# Antibody Fv design against a Coriobacteriaceae transcriptional regulator

Target, a transcriptional regulator from Coriobacteriaceae: MPIVMRLDRVMADRKMSSLELAEKVGISPVNISRIKTGRLKGIRFSTLTAMCEALHCKPGDIIDYMSDDEYAEAFGAASGAEHDSGSSGRA

Starting Fv (H: heavy, L: light, each numbered sequentially; target residues carry no prefix): VH: EVQLVESGGGLVQPGGSLKLSCAASGFTFRDAEVHWVRQASGKGLEWVGRIFLYDNDYATAYAASMRGRLTISRDDSKNTAFLQMNSLKSDDTAMYYCVIEVEDPVYQWGQGTLVTVSS VL: DIVMTQSPLSLSVTPGEPASISCRSSQSLVNQYGYNLLEWYLQKPGQSPQPLIYLASNRASGVPDRFSGSGSGTDFTLKIIRVEAEDAGTYYCMQDLPEPFTFGQGTRLEIK

Modelled complex:
């Protein structure tokens, strides 16, 4: 799935722990972990808003796009032209 | 303590229908996606389908071999998921498990409910 | 569909000896975040599968440290340092990267 969330980078820049962010945003630390491992299927705009407020950032600092070329360069495997839209099979 | 309890299995004739239930407790069910997996005697494990949570409009997907014969649903107020099976065939005979991500990213399996399709 | 191939399909081990089980996928299991979406389960006789390893190398809660998972991409290994009688059963690998989720054929571990 080409859309990725760079939440771990923004959290590291702000020295924000998963537990602290979960508390400020009002979601479970499990959902923070799912985002960081690419296993979250989706995110509500209200949750994204709360994250931006807690981290003092813009949505574009968290949400990013990974092209097939970028994936292959990073991990050595082509995604192919037939990857799922939205999210990976159940992440 | 996490508990997943399937029910609704039994003996049914080819062409018949059954509705399986998965009652869950000990975790936040509404935040979990629910999968169904089956295991036929002498065969391996086969993913049957899943239902996402409210945030994904309860979207469903099914294994190609089962498409058109299954409906997966859930009732978050009762912490229960369902698998409606129609037009059952003898090769649908299997133990059916609900499989739920209780702790990220660990899946827990229920004890299973046996479906026997025989004339 | 991603084909998952386990070897050996059957293994008989003396208590206290090591055991090793291989799982190979027909495609890479690395997601866009660099995680390998490969799980290991143990199904003891008469029971449902129980989780052992998630994300290729992390032990599930309550799993003894004699179990370890390793590998990346398409080749994965489950190891038991010193097999105990309670480890008997069938071990399955599963990929959960794309749907449909697919499983290895299983490896039956018997204790001599």
């Amino acid at each position: 799935m080409p859309i990725v969330m760079r939440l771990d980078r923004v959290m590291a820049d702000r020295k924000m722990s998963s537990l602290e962010l979960a508390e400020k945003v009002g979601i479970s630390p499990v959902n923070i972990s799912r985002i960081k491992t690419g296993r979250l299927k989706g995110i509500r705009f209200s949750t994204l808003t709360a994250m931006c407020e807690a981290l003092h950032c813009k949505p574009g600092d968290i949400i990013d796009y990974m092209s097939d070329d970028e994936y292959a360069e990073a991990f050595g495997a082509a995604s192919g032209a037939e990857h799922d839209s939205g999210s990976s099979g159940r992440a | 303590e996490v508990q997943l309890v399937e029910s609704g299995g039994g003996l049914v004739q080819p062409g018949g229908s059954l509705k399986l239930s998965c009652a869950a407790s000990g975790f936040t069910f509404r935040d979990a996606e629910v999968h169904w997996v089956r295991q036929a005697s002498g065969k391996g494990l086969e993913w049957v389908g899943r239902i996402f949570l409210y945030d994904n409009d309860y979207a469903t997907a099914y294994a190609a071999s089962m498409r058109g014969r299954l409906t997966i649903s859930r009732d978050d107020s009762k912490n229960t998921a369902f698998l409606q099976m129609n037009s059952l065939k003898s090769d649908d005979t299997a133990m059916y498990y609900c499989v739920i991500e209780v702790e990220d990213p660990v899946y827990q399996w229920g004890q299973g409910t046996l479906v026997t399709v025989s004339s | 569909d991603i084909v998952m191939t386990q070897s050996p399909l059957s293994l008989s081990v003396t208590p206290g000896e090591p055991a090793s089980i291989s799982c190979r996928s027909s495609q890479s299991l690395v997601n866009q975040y660099g995680y390998n979406l490969l799980e290991w389960y143990l199904q003891k006789p008469g029971q449902s599968p129980q989780p052992l390893i998630y994300l290729a190398s992390n032990r599930a809660s309550g799993v003894p440290d004699r179990f370890s998972g390793s590998g990346s991409g398409t080749d994965f290994t489950l190891k038991i340092i010193r097999v105990e009688a309670e480890d008997a059963g069938t071990y399955y690998c599963m990929q959960d990267l794309p749907e449909p989720f697919t499983f290895g054929q299983g490896t039956r571990l018997e204790i001599k």

All structures and binding effects described here were computed, and none was measured.

## CDR-L1 and the target's chain ends

The first candidate, H:N56D/L:Y35I, was predicted to be deleterious relative to the starting design, which remained the template. L:Ile35 lay against Thr37 as the tyrosine had, and H:Asp56 only grazed Gly42, much like the asparagine. These similar contacts did not explain the decline.

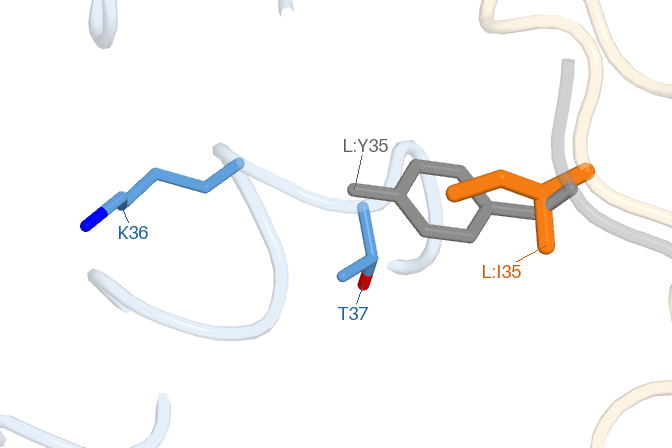
L:Y35I beside target Lys36 and Thr37, with the old side chain gray, the new one orange and target residues blue. Each close-up shows one of several predicted models, with close polar atoms joined by dashes; only those that persist from model to model count as bonds in the text.

With L:Q32Y/L:Y33Q, predicted binding was improved, and this became the template. L:Gln32 had touched Met1, Val4 and Met66 and hydrogen-bonded to the Met1 backbone. The tyrosine instead rested against Met1, Pro2, Met66 and Tyr71 and hydrogen-bonded to Asp68, a plausible fit for an aromatic ring with a polar tip. L:Gln33 preserved its predecessor's contacts with Val4, Met5, Thr37 and Gly38, including a hydrogen bond to the Met5 backbone.

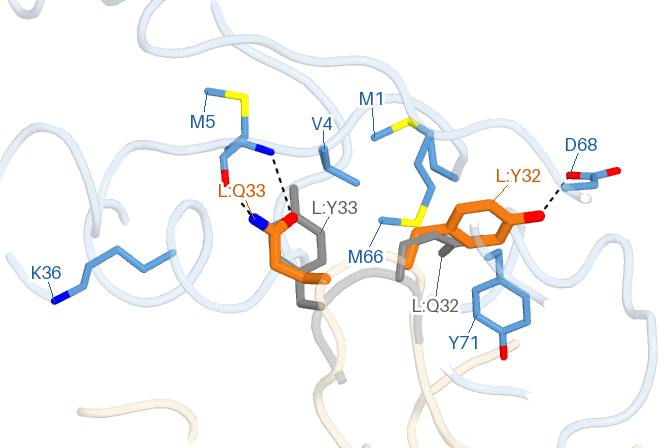
L:Q32Y/L:Y33Q with target Met1, Val4, Met5, Met66, Asp68 and Tyr71.

H:R50T/L:G34M reduced predicted binding. Where L:Gly34 had brushed Phe75, methionine reached Tyr71, Ala74 and Phe75; heavy position 50 made no stable target contact either way. The Fv shifted, gaining a salt bridge from L:Glu99 to Lys41 but losing the H:Tyr107 hydrogen bond to Arg39 and the L:Gln33 contact with Thr37. The added hydrophobic contact may have come at the expense of the surrounding fit.

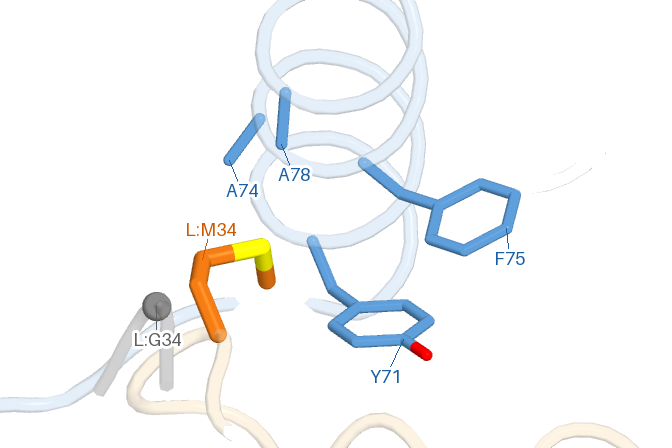
L:G34M with target Tyr71, Ala74 and Phe75.

The pair L:Q33I/L:P98H was also predicted to be deleterious. Isoleucine, branched and without a polar side chain, retained only Thr37 among the glutamine's partners and lost the bond to Met5. L:His98 gave up the proline's faint contact with Ser88 and Gly89. In the altered pose, L:Tyr32 moved from Met1 and Pro2 toward Val4 and Gly38.

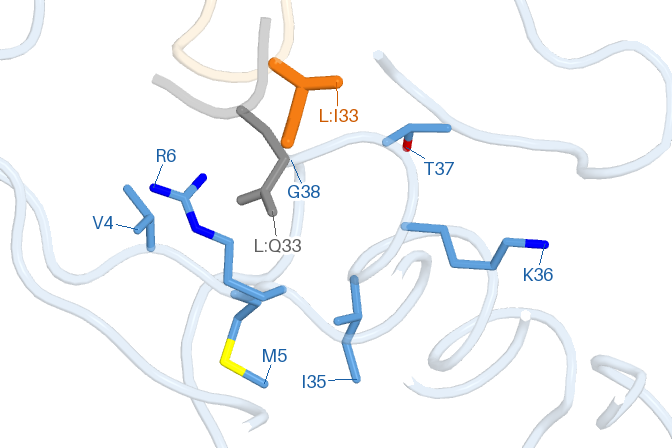
L:Q33I with target Val4, Met5, Thr37 and Gly38.

## CDR-H3 and CDR-L1 around Thr37

Predicted binding was reduced for H:D104N/L:Y35P. H:Asp104 had only skimmed Val30 and Ser33, whereas asparagine hydrogen-bonded to Ser33, Thr37 and Arg39 and touched Arg34. However, L:Pro35 lost the tyrosine's contact with Thr37, and the Fv moved, drawing L:Tyr32 off Pro2 and Met66. Proline's restricted backbone may have distorted CDR-L1.

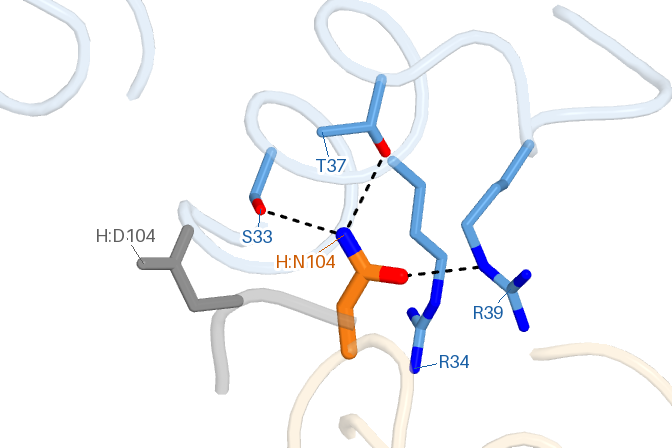
H:D104N with target Ser33, Arg34, Thr37 and Arg39.

H:P105S/L:Y35S was predicted to be beneficial and was carried forward into the template. Each serine kept the old contact and added a hydrogen bond, H:Ser105 to Arg39 and L:Ser35 to the Thr37 backbone. The pose adjusted so that H:Asp104 and L:Leu55 also met Thr37, while L:Gln33 left Val4. Small hydroxyl side chains may have allowed a closer approach, although neither substitution was tested alone.

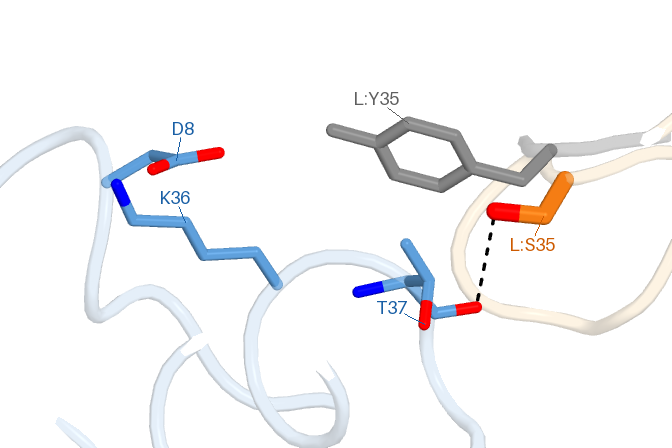
L:Y35S with target Asp8, Lys36 and Thr37.

## CDR-L1 between Met5 and Phe75

L:S28M/L:G34W sharply reduced predicted binding. L:Met28 lost the serine's marginal contact with Tyr71. L:Trp34 pressed against Phe75 more fully than glycine had, but L:Tyr32 slid toward Val4 and Met5, abandoning Met1, Pro2 and Asp68. As with methionine earlier, bulk at light position 34 accompanied a disturbed loop contact, suggesting that glycine suited this position.

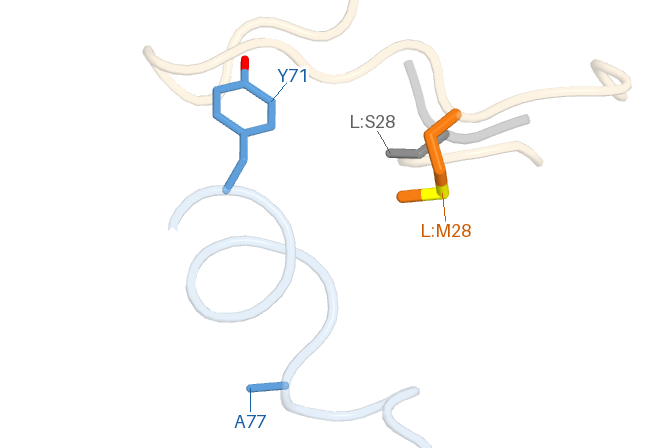
L:S28M with target Tyr71 and Ala77.

The candidate L:V30L/L:Q33Y was predicted to be strongly deleterious. Leucine kept the valine's backbone hydrogen bond to Tyr71 and contact with Phe75, and extended to Ala78 and Ser79. L:Tyr33 still bonded to the Met5 backbone but packed against Val4 in place of Met5, and L:Asn31 lost its hydrogen bond to the Gly38 backbone. These modest changes did not readily account for so large a drop.

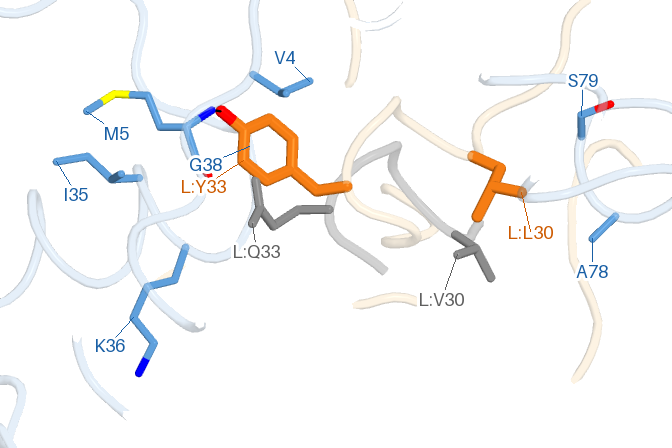
L:V30L/L:Q33Y with target Val4, Met5, Gly38, Ala78 and Ser79.

For L:Y32I/L:Q33Y, predicted binding was greatly reduced. The complex could not be modelled reliably, so the new contacts were unknown. Isoleucine lacked the ring that had spanned Met1, Pro2, Met66 and Tyr71 and the hydroxyl that had reached Asp68, while the glutamine facing Met5 was replaced at the same time.

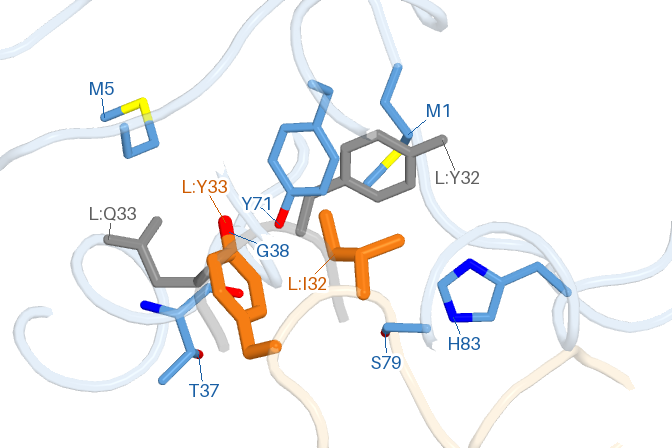
L:Y32I/L:Q33Y with target Met1, Met5, Thr37, Gly38 and Tyr71.

H:S105D/L:Q33D was likewise predicted to be highly deleterious, and its placement on the target was uncertain. The replaced residues had hydrogen-bonded to Arg39 and the Met5 backbone, respectively. An aspartate at light position 33 might have been too short and too costly to bury, and one at heavy position 105 added charge to an already acidic loop.

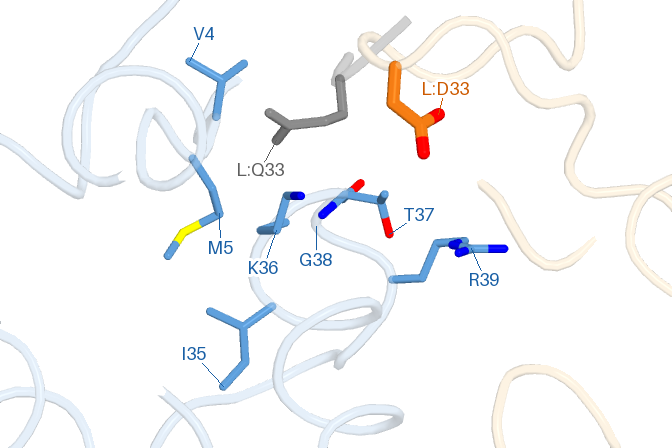
L:Q33D with target Val4, Met5, Thr37 and Gly38.

## The loops surrounding Arg34 and Arg39

H:D104S/L:V30L improved predicted binding and became the template. H:Ser104 kept the aspartate's packing against Ser33 and Arg34 and its hydrogen bond to Thr37, but gave up the Ser33 hydrogen bond and Arg39 salt bridge. H:Glu103 and H:Glu33, respectively, took these over, while H:Ser105 largely withdrew from Arg39. Removing a charge may have let the other acidic residues pair more favorably. L:Leu30 matched the valine's contacts with Tyr71 and Phe75, and L:Gln33 regained Val4. Leucine's presence here cast suspicion on L:Tyr33 in the earlier L:V30L/L:Q33Y pairing.

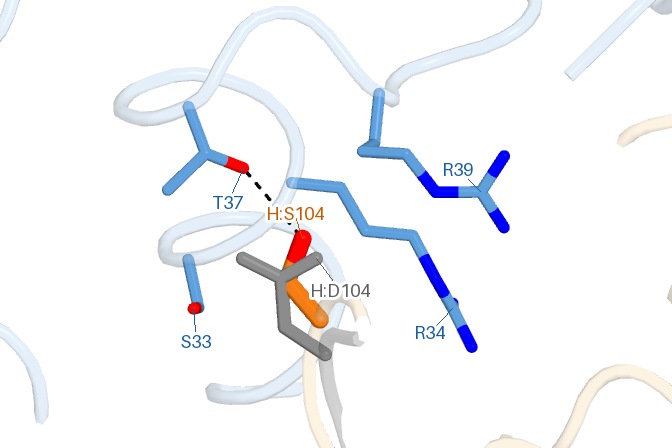
H:D104S with target Ser33, Arg34, Thr37 and Arg39.

Predicted binding fell steeply with H:F52V/L:L55F. The smaller H:Val52 still touched Lys41, and the larger L:Phe55 still touched Thr37. The Fv nevertheless repositioned, breaking the salt bridge between H:Glu33 and Arg39 and separating L:Ser35 from Thr37, although H:Ser105 bonded to Arg39 again. Side-chain size at these sites probably helped set the binding angle.

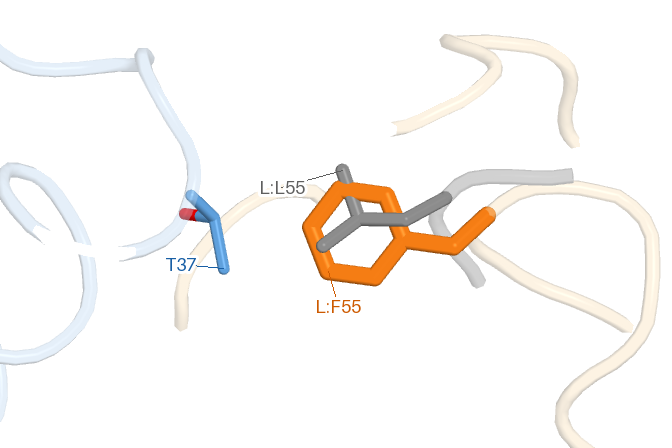
L:L55F beside target Thr37.

H:S105R/L:Q27E was predicted to be severely deleterious. Replacing a serine that scarcely reached Arg39, H:Arg105 put a positive charge right against it. H:Glu103 lost its bond to Ser33, and H:Ser104 came away from Ser33 and Arg34. Light position 27 had no lasting target contact before or after, making charge repulsion the likelier cause.

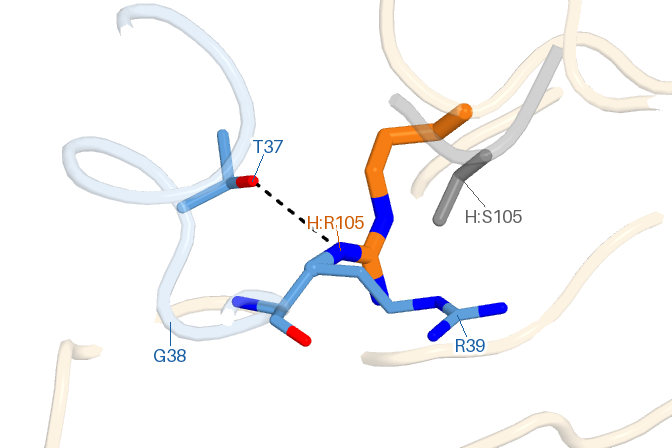
H:S105R with target Thr37, Gly38 and Arg39.

## The rim and the Met5 strand

H:D31E/L:S28N was predicted to be essentially neutral and was not retained. H:Glu31 preserved the aspartate's contact with Ser28 and backbone hydrogen bond to Arg34, adding a hydrogen bond to Ser28. L:Asn28 bonded to Tyr71, which the serine had only brushed, while H:Glu33 lost its salt bridge to Lys41. That loss may have offset the new bonds.

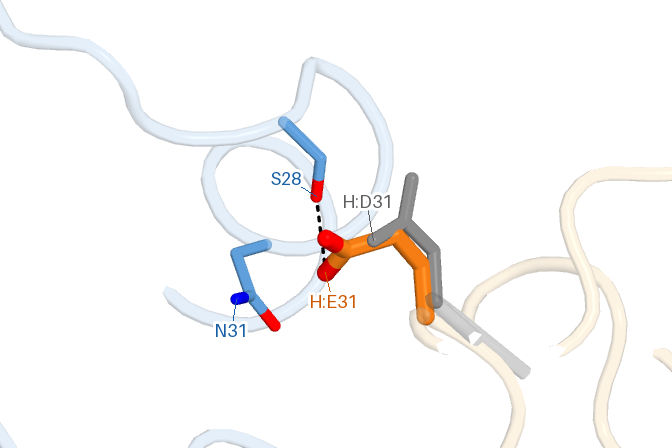
H:D31E with target Ser28 and Asn31.

L:Q33K/L:L97E left predicted binding much reduced. Lysine kept the bond to the Met5 backbone and formed a salt bridge with Asp8, but lost the glutamine's packing against Val4 and Met5. L:Glu97 paired with Arg39, where leucine had made no stable contact. The pose changed, and H:Glu33 lost Arg39, H:Glu103 lost Ser33 and L:Leu30 lost Phe75. The new ion pairs apparently competed with the existing arrangement.

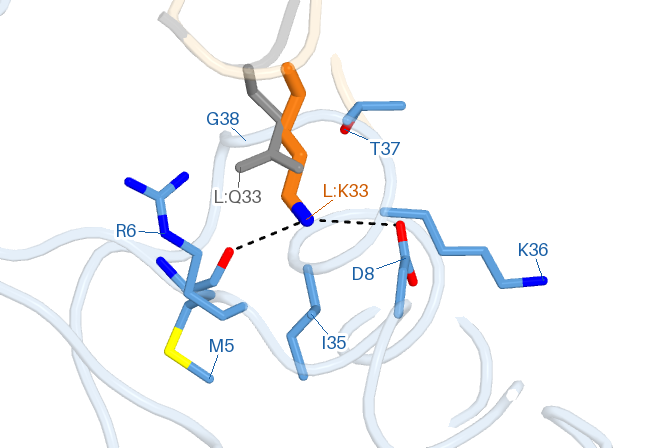
L:Q33K with target Met5, Asp8, Thr37 and Gly38, the old binder laid onto the new pose.

H:D55E/L:Q33Y was predicted to be strongly deleterious. H:Glu55 supplemented the aspartate's backbone hydrogen bond to Arg44 with packing, a salt bridge and a hydrogen bond to Thr47. L:Tyr33 again bonded to the Met5 backbone without the glutamine's packing on that residue, and L:Ser35 lost its packing on Thr37. Every return of this tyrosine fared badly, suggesting that it fitted the remodelled loop poorly, though it always came with another substitution.

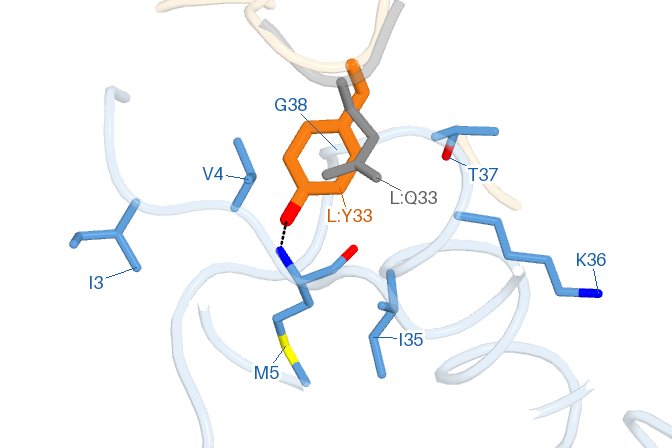
L:Q33Y with target Val4, Met5, Thr37 and Gly38.

## Interface preferences

The best design combined H:D104S/H:P105S/L:V30L/L:Q32Y/L:Y33Q/L:Y35S. It had a confidently modelled interface and far better predicted binding than the start.

Final Fv: VH: EVQLVESGGGLVQPGGSLKLSCAASGFTFRDAEVHWVRQASGKGLEWVGRIFLYDNDYATAYAASMRGRLTISRDDSKNTAFLQMNSLKSDDTAMYYCVIEVESSVYQWGQGTLVTVSS VL: DIVMTQSPLSLSVTPGEPASISCRSSQSLLNYQGSNLLEWYLQKPGQSPQPLIYLASNRASGVPDRFSGSGSGTDFTLKIIRVEAEDAGTYYCMQDLPEPFTFGQGTRLEIK

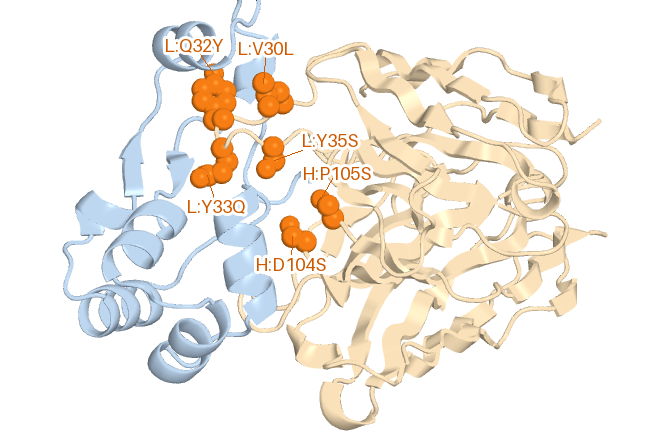
The whole final complex, with the target pale blue, the Fv pale orange and side chains that differ from the start as orange spheres.

The predictions favored a CDR-L1 with tyrosine at position 32 against Met1, Pro2, Met66, Tyr71 and Asp68, glutamine at 33 along Val4 and Met5, an aliphatic residue at 30 on Phe75, and glycine at 34. Around Thr37 and Arg39, they favored small, neutral hydroxyl side chains at light position 35 and heavy positions 104 and 105, with L:Leu55 alongside. The target's basic patch called for acidic partners: H:Glu33, H:Glu101 and L:Asp96 around Arg34, Arg39 and Lys41, and H:Asp57 at Arg44, with H:Phe52 resting on Lys41.

Because substitutions came in pairs, individual assignments remained inferences. The predictions argued against positive charge beside Arg39, bulk at light position 34, replacing L:Gln33, and gaining local contacts at the cost of those around Thr37, Arg39 and L:Tyr32.